The target was the UBX domain of human UBX domain-containing protein 2A: NLEPITNIQIWLANGKRIVQKFNITHRVSHIKDFIEKYQGSQRSPPFSLATALPVLRLLDETLTLEEADLQNAVIIQR

The starting binder was a nanobody (VHH) of 117 residues: EVQLVESGGGLVQPGRSLTLSCAASGFTVSDNLMGWYRQAPGKQRELVAAIFGTNTIYADSVKGRFTISRDNAKNSIYLQMNSLRPEDTALYYCAADLVYDSDEVYWGQGTQVTVSS

Computed backbone of the complex, before any changes:
């Protein structure tokens, strides 16, 4: 309970939704890596991540989740 | 050409209902992220509801009162707004984020909802 963990809800491009815990000190690119592993999409076309709240915006994959203000966020694969 | 045309706004008394409609052309609504946003004067545009595949999400302020839906045959989305409150007064926008297109979000011109006694 001392770890800087947050829940991230991920809306996948295929229309499915998953919830996964991430360390907020890790980078947004870690979420992208998780999605690639989850879907087995190492050979699939590249994708980007966006958040819908409070406004729809593309995410900078080089920021940490904390820097990107993503605690308990909803993230969209696009 | 991508177009989003909203309709259904108006002036209503508190506690009443409205249904907003958004007709889309140039893309298929069922394949893409669709949403309703609103902007009150002096405030930032905020998400009201979104739909993608079988998933929906709502802003906390509207949960239990508003429902987003999709009619694939009419290539349209809707926002059923029940138990309207003065704080729901805003310009409501339909938005589309096309999954395999550019990083551009498409917006309609908006439809005004005014909740006032």
């Amino acid at each position: 309970n001392l770890e800087p963990i947050t829940n991230i809800q991920i809306w996948l491009a295929n229309g499915k939704r998953i919830v996964q815990k991430f360390n907020i000190t890790h980078r947004v690119s870690h979420i992208k890596d998780f999605i690639e592993k989850y879907q087995g999409s190492q050979r699939s076309p590249p994708f980007s991540l966006a958040t819908a709240l409070p406004v729809l915006r593309l995410l900078d994959e080089t920021l940490t989740l904390e820097e990107a203000d993503l605690q308990n966020a909803v993230i969209i694969q696009r | 050409e991508v177009q989003l045309v909203e309709s259904g706004g108006g002036l209503v008394q508190p506690g009443r209902s409205l249904t907003l409609s958004c007709a889309a052309s140039g893309f298929t609504v069922s394949d893409n992220l669709m949403g309703w946003y609103r902007q009150a004067p002096g405030k930032q545009r905020e998400l009201v509801a979104a739909i993608f595949g079988t998933n929906t999400i709502y802003a906390d302020s509207v949960k239990g009162r508003f429902t987003i839906s999709r009619d694939n045959a009419k290539n349209s989305i809707y926002l059923q707004m029940n138990s309207l409150r003065p704080e729901d007064t805003a310009l409501y926008y339909c938005a589309a984020d096309l999954v395999y297109d550019s990083d551009e979000v498409y917006w309609g011109q908006g439809t005004q909802v005014t909740v006032s006694s």

The site on the target comprised strand residues, including W11, G15, R17, V74 and I76 to R78, and a largely nonpolar loop running from A52 to L58. Residues are numbered sequentially along each chain, not by an antibody scheme. All structures and outcomes were computed, and none was measured in the laboratory. Each mutant was made from, and compared with, the current lead. Initially this was the starting nanobody, which could not be placed reliably on the target.

The first mutant combined T54->Q and I57->W in CDR2 with Y100->F in CDR3, and predicted binding remained equally poor. Neither version settled into a dependable orientation, so there were no contacts to interpret. The starting sequence was kept.

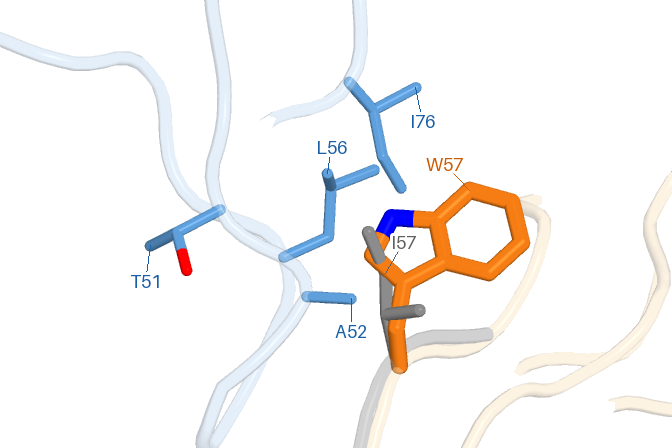
Substitution I57->W, with the old binder superimposed on the new pose, showing the old side chain in gray, the new one in orange and target residues T51, A52, L56 and I76 in blue. In every panel, a dashed line is a polar contact in that particular model; only those that persist from model to model count as bonds in the text.

With F52->R in CDR2, predicted binding was greatly improved. The nanobody now adopted a defined pose, in which R52 lay against target W11 and hydrogen-bonded to the target backbone at W11, L12 and Q77. Arginine can donate hydrogen bonds to several backbone carbonyls at once, which a phenylalanine ring cannot, and this probably helped to fix the orientation. The mutant became the current lead.

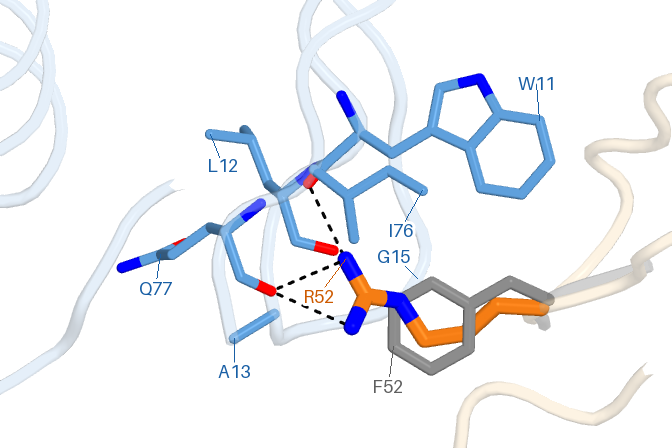
Substitution F52->R with target residues W11, L12, A13, G15, I76 and Q77.

The CDR2 substitution T56->L reduced predicted binding. Threonine and leucine both only grazed target W11, so the added nonpolar surface apparently found little to cover. Elsewhere, binder Y37 gained contact with target L56 while D97 lost it, and binder Y100 exchanged packing against target F47 for a hydrogen bond to Q77. These shifts offered no clear explanation, and T56 was retained.

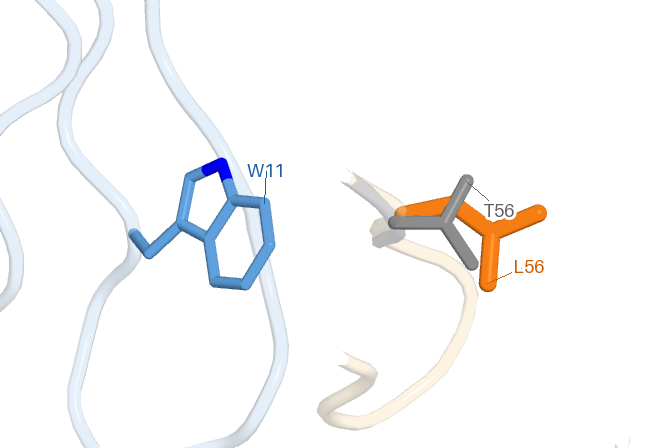
Substitution T56->L beside target W11.

Three CDR3 substitutions, D97->L, V99->I and D101->G, together improved predicted binding. D97 had touched target L56 and formed a salt bridge with R78, whereas L97 packed against L56, L58 and R78. Residue 99 moved from target A13 to R78, and G101 brushed R78 where the aspartate had made no lasting contact. Binder L33 shifted from target W11 to L56, and binder Y37 gained contact with V55 and a hydrogen bond to the A52 backbone. Contacts of binder I57 with target L53 and of binder Y100 with target A13 were lost.

Nonpolar packing over the two target leucines and the aliphatic stem of R78 may have outweighed the lost salt bridge, although no single substitution could be credited. All three were carried forward.

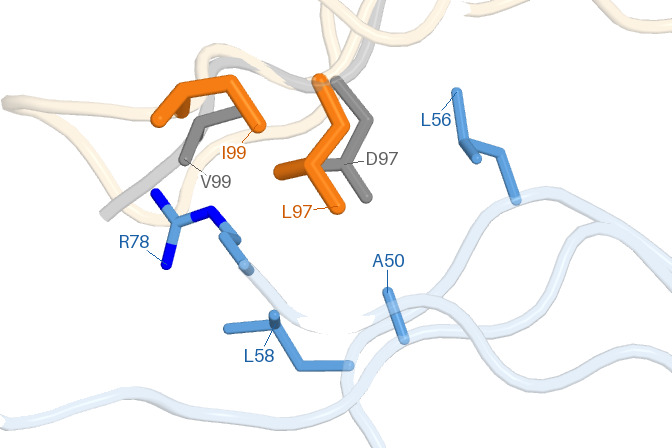
Substitutions D97->L and V99->I with target A50, L56, L58 and R78, the old binder superimposed on the new pose.

Predicted binding was sharply reduced by L97->E, L98->Q and I99->D in CDR3. E97 formed a salt bridge with target R78 and still touched L56, but no longer reached L58. Residues 98 and 99 both disengaged from R78, giving up a main-chain hydrogen bond and a packing contact, respectively. Binder L33 and Y37 also lost their recently acquired contacts with the target loop. A salt bridge thus seemed insufficient compensation for making this whole stretch polar, and the mutant was discarded.

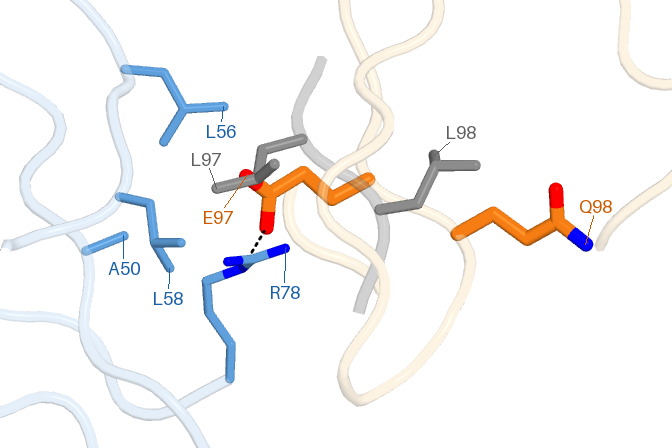
Substitutions L97->E and L98->Q with target A50, L56, L58 and R78.

A mutant carrying A50->I and T56->W in CDR2 and D103->M in CDR3 showed strongly reduced predicted binding. I50 pressed against target W11 and A52, which alanine had only skimmed, while W56 remained as marginal to W11 and R17 as threonine had been. M103 kept the contact with target L58 but lost the salt bridge to R78. Binder Y37 and L97 each lost an interaction with target L56. Crowding at position 50 and the missing charge at 103 were both plausible causes, but could not be separated. None of the three was kept.

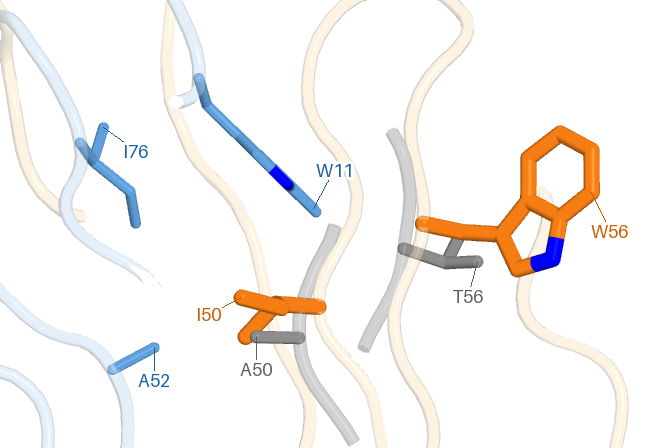
Substitutions A50->I and T56->W with target W11, A52 and I76.

In CDR2, N55->W caused a large reduction in predicted binding. N55 had rested on target W11 and R17 and hydrogen-bonded to the G15 backbone. Tryptophan lost that bond and spread across W11, G15, K16 and R17. Binder L33 and R52 gained contacts, while binder L47 left target A52. The bulky indole may have displaced the nanobody, although the contacts alone did not account for the loss. N55 was retained.

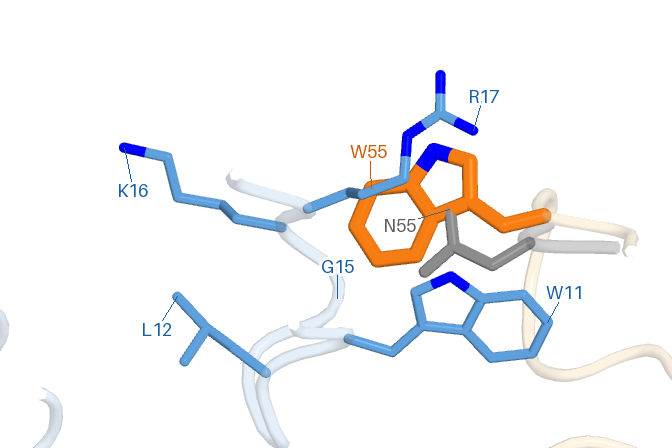
Substitution N55->W with target W11, L12, G15, K16 and R17.

The reversion R52->F left predicted binding essentially unchanged. The arginine's hydrogen bonds to the target backbone gave way to packing of the phenyl ring against W11, A13 and G15, with mixed gains and losses elsewhere. Since this mutant differed from the starting nanobody only at positions 97, 99 and 101, the revised CDR3 appeared able to support the pose without arginine. The current lead kept R52.

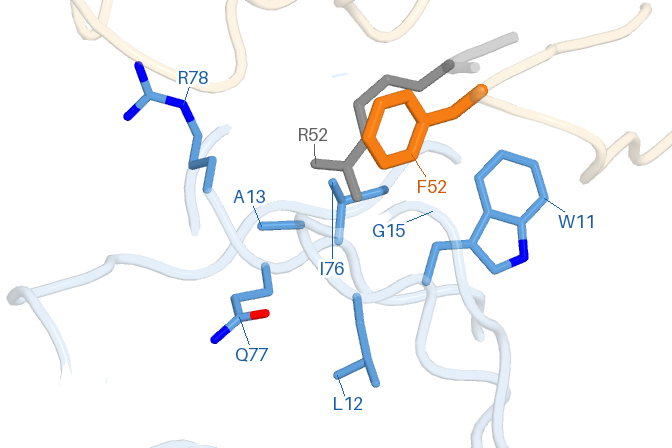
Substitution R52->F with target W11, L12, A13, G15 and I76 to R78.

Predicted binding was about the same after N55->L. Leucine preserved the packing against target W11 and R17 but could not hydrogen-bond to G15, and binder L47 lost contact with target A52. Both losses had also occurred with tryptophan, so neither was likely to explain that mutant's decline on its own. Leucine was not adopted.

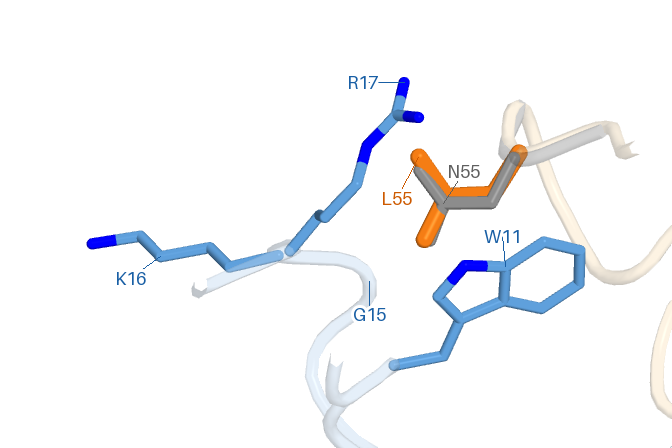
Substitution N55->L with target W11, G15, K16 and R17.

At the same position, N55->F had no appreciable effect on predicted binding. Phenylalanine gave up the hydrogen bond to target G15 and covered W11, G15, K16 and R17, just as tryptophan had. An aromatic ring was therefore tolerated, which suggested that the difficulty with tryptophan lay in its greater size or its shape. The current lead stood.

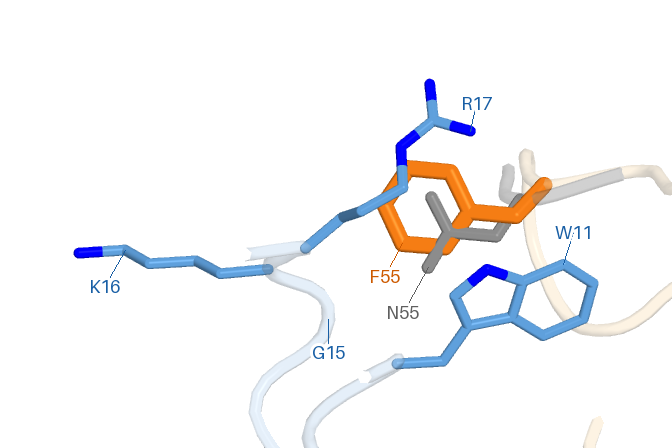
Substitution N55->F alongside target W11 and G15 to R17.

The single CDR3 substitution D103->T greatly reduced predicted binding. Aspartate had packed against target L58 and paired with the positive charge of R78, whereas threonine made only a main-chain hydrogen bond to R78. Despite some new contacts elsewhere, binder L33, Y37 and L97 each lost an interaction with target L56. D103 probably helped to hold the nanobody against this loop, a reading consistent with the earlier mutant containing M103. Aspartate was retained.

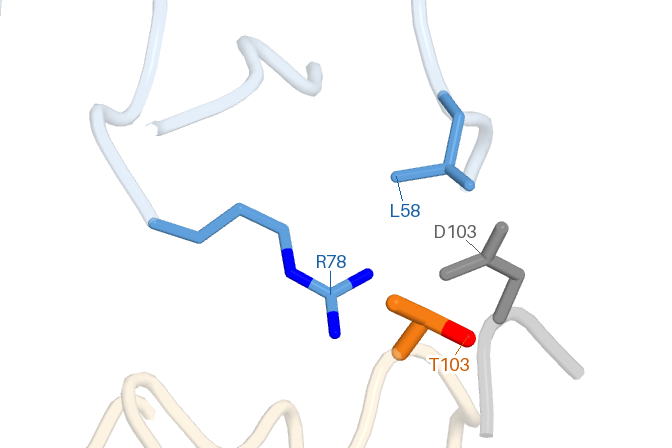
Substitution D103->T with target L58 and R78.

The N55->I mutant was comparable to the current lead in predicted binding. Isoleucine lay against target W11 and R17 without the asparagine's hydrogen bond to G15. The main chain of binder T56 gained a hydrogen bond to R17 and binder W107 reached target V55, while binder L47 left A52. A beta-branched side chain seemed to fit without net benefit, and it was not carried forward.

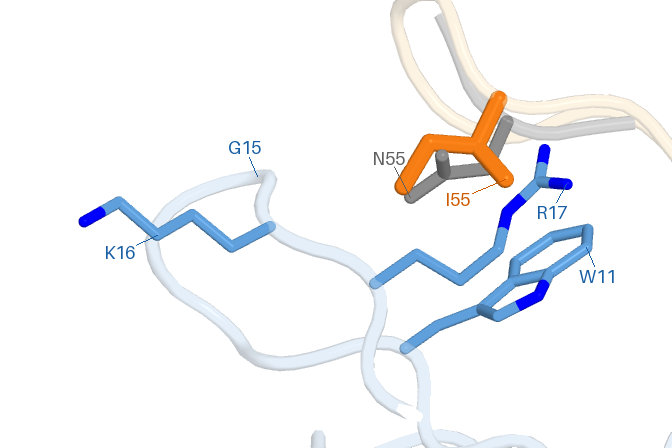
Substitution N55->I with target W11, G15, K16 and R17.

With N55->S, predicted binding was effectively unchanged. Serine still touched target W11 and R17 and hydrogen-bonded to R17 instead of the G15 backbone, while binder L97 lost contact with target L58. Position 55 thus accepted small polar, aliphatic and phenyl side chains, suggesting that no particular hydrogen bond was required there. Asparagine stayed in place.

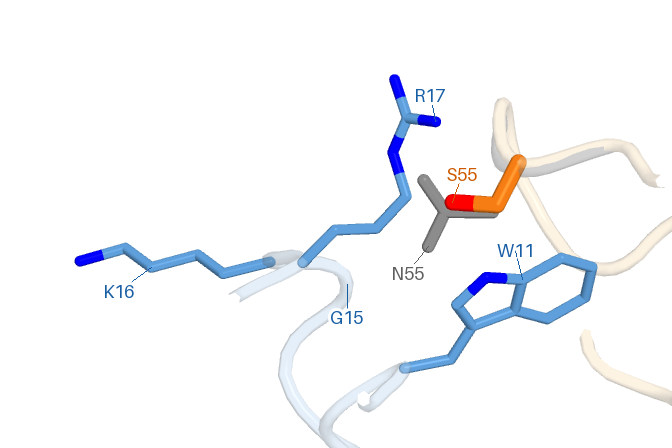
Substitution N55->S alongside target W11 and G15 to R17.

In CDR1, L33->I improved predicted binding. Both isomers contacted target L56 and I76, so the identity of the partners did not explain the gain. Isoleucine branches closer to the backbone and may have fitted these two aliphatic residues more snugly. In the binder framework, W107 gained contact with target V55 and L47 lost contact with A52. This mutant became the current lead.

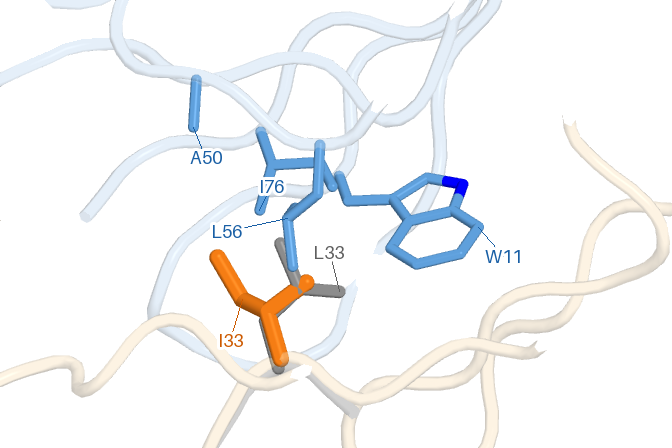
Substitution L33->I with target W11, A50, L56 and I76.

Predicted binding was severely reduced by I33->K. Whereas isoleucine had sat against target L56 and I76, the lysine mutant could not be positioned with any certainty. Burying a charged amine among nonpolar side chains is costly, which was the likely cause. I33 was kept.

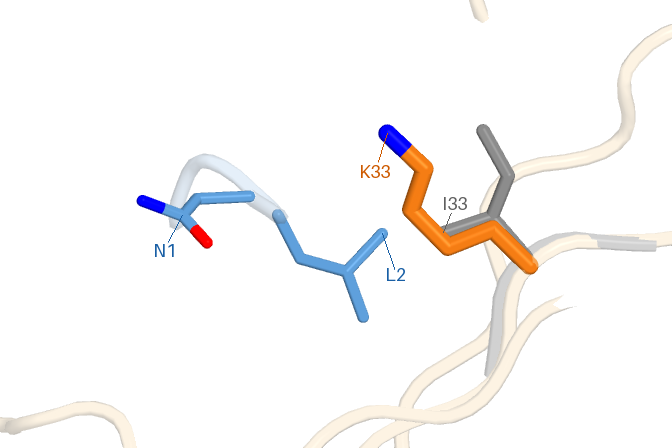
Substitution I33->K with target N1 and L2, the old binder superimposed on the new pose.

The CDR2 substitution T54->L made little difference to predicted binding. Threonine had only a glancing contact with target G15, and leucine had no persistent partner. The position appeared to lie at the rim of the interface, where a larger nonpolar side chain had nothing to bury. The current lead was unaltered.

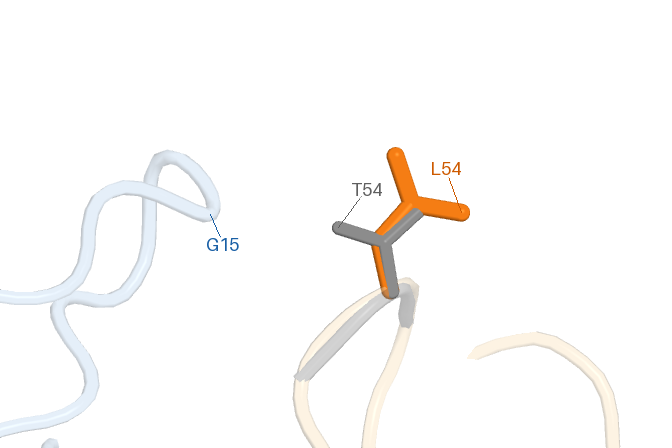
Substitution T54->L with target G15.

After I99->D in CDR3, predicted binding stayed about level. Isoleucine had packed against target R78, whereas aspartate only brushed it and formed no salt bridge despite its opposite charge. Binder R52 recovered hydrogen bonds to the target backbone at W11 and L12, which were not steady in the current lead. Binder L47 regained target A52, and binder R45 lost V55.

This tolerance suggested that the large loss with L97->E, L98->Q and I99->D had arisen from position 97, position 98 or the combination, although the two backgrounds differed at residue 33. I99 was retained.

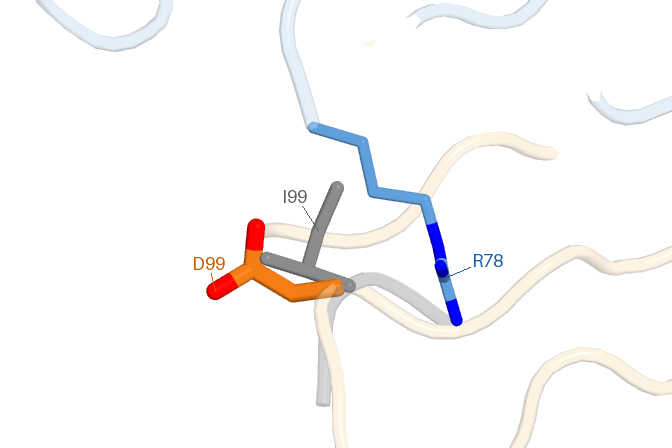
Substitution I99->D beside target R78.

Combining R52->F, T54->G and I57->L in CDR2 reduced predicted binding. F52 maintained packing against target W11 and I76 and added A13, but lost the hydrogen bond to the Q77 backbone. G54 remained marginal to target G15, and L57 touched W11 and V74 as isoleucine had. Because R52->F alone had been neutral in an earlier lead, the lost bond could not simply be blamed. Added flexibility from glycine or a poorer fit of leucine might also have contributed. The mutant was set aside.

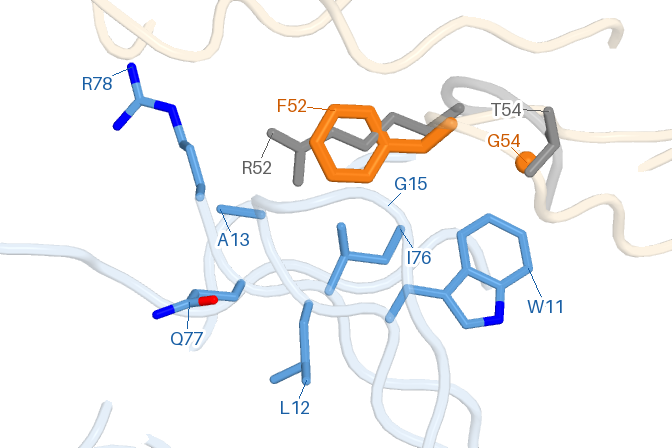
Substitutions R52->F and T54->G with target W11, L12, A13, G15 and I76 to R78.

In CDR3, V105->D greatly reduced predicted binding. Valine had rested against target L56, and with aspartate the nanobody no longer had a reliable pose. A carboxylate at this position would probably have had to shed its water beside a leucine that offered no polar partner. Valine was retained.

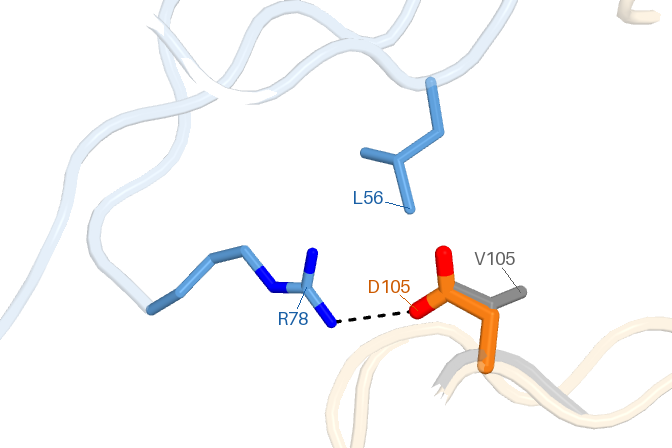
Substitution V105->D with target L56 and R78, the old binder superimposed on the new pose.

The best design overall carried L33->I, F52->R, D97->L, V99->I and D101->G. Its interface was modelled with confidence, and its predicted binding was greatly improved over that of the starting nanobody.

Its sequence was: EVQLVESGGGLVQPGRSLTLSCAASGFTVSDNIMGWYRQAPGKQRELVAAIRGTNTIYADSVKGRFTISRDNAKNSIYLQMNSLRPEDTALYYCAALLIYGSDEVYWGQGTQVTVSS

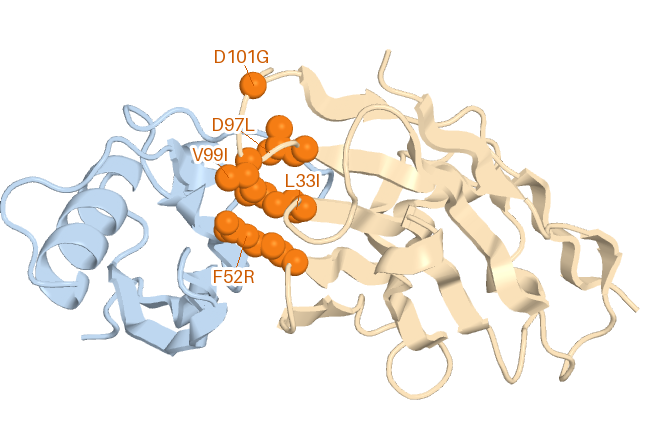
The whole final complex, with the target in pale blue, the binder in pale orange and the side chains that differ from the start as orange spheres.

Taken together, the predictions favored a binder that surrounded target L56 with nonpolar side chains. Binder I33 spanned L56 and I76, V105 rested on L56, and L97, which was only tested alongside other substitutions, linked L56 to L58 and R78. The binder framework covered more of the same target loop, with Y37 hydrogen-bonded to the A52 and L56 backbones, L47 against L53 and P54, and R45 and W107 against V55. These framework positions were not varied.

Around this patch, the predictions favored aspartate at binder position 103 to pair with target R78, which was also held by the main chain of binder L98 and S102. Beside target W11, they favored arginine at position 52 to reach the target backbone, although phenylalanine served about as well in one background with the revised CDR3. Binder I57 added aliphatic packing against W11 and V74, while positions 54, 55 and 99 allowed more latitude. The substitutions to avoid, by the same predictions, were those placing a charge at 33 or 105, removing the aspartate at 103, making 97 to 99 polar all at once, or introducing tryptophan at 55 or leucine at 56.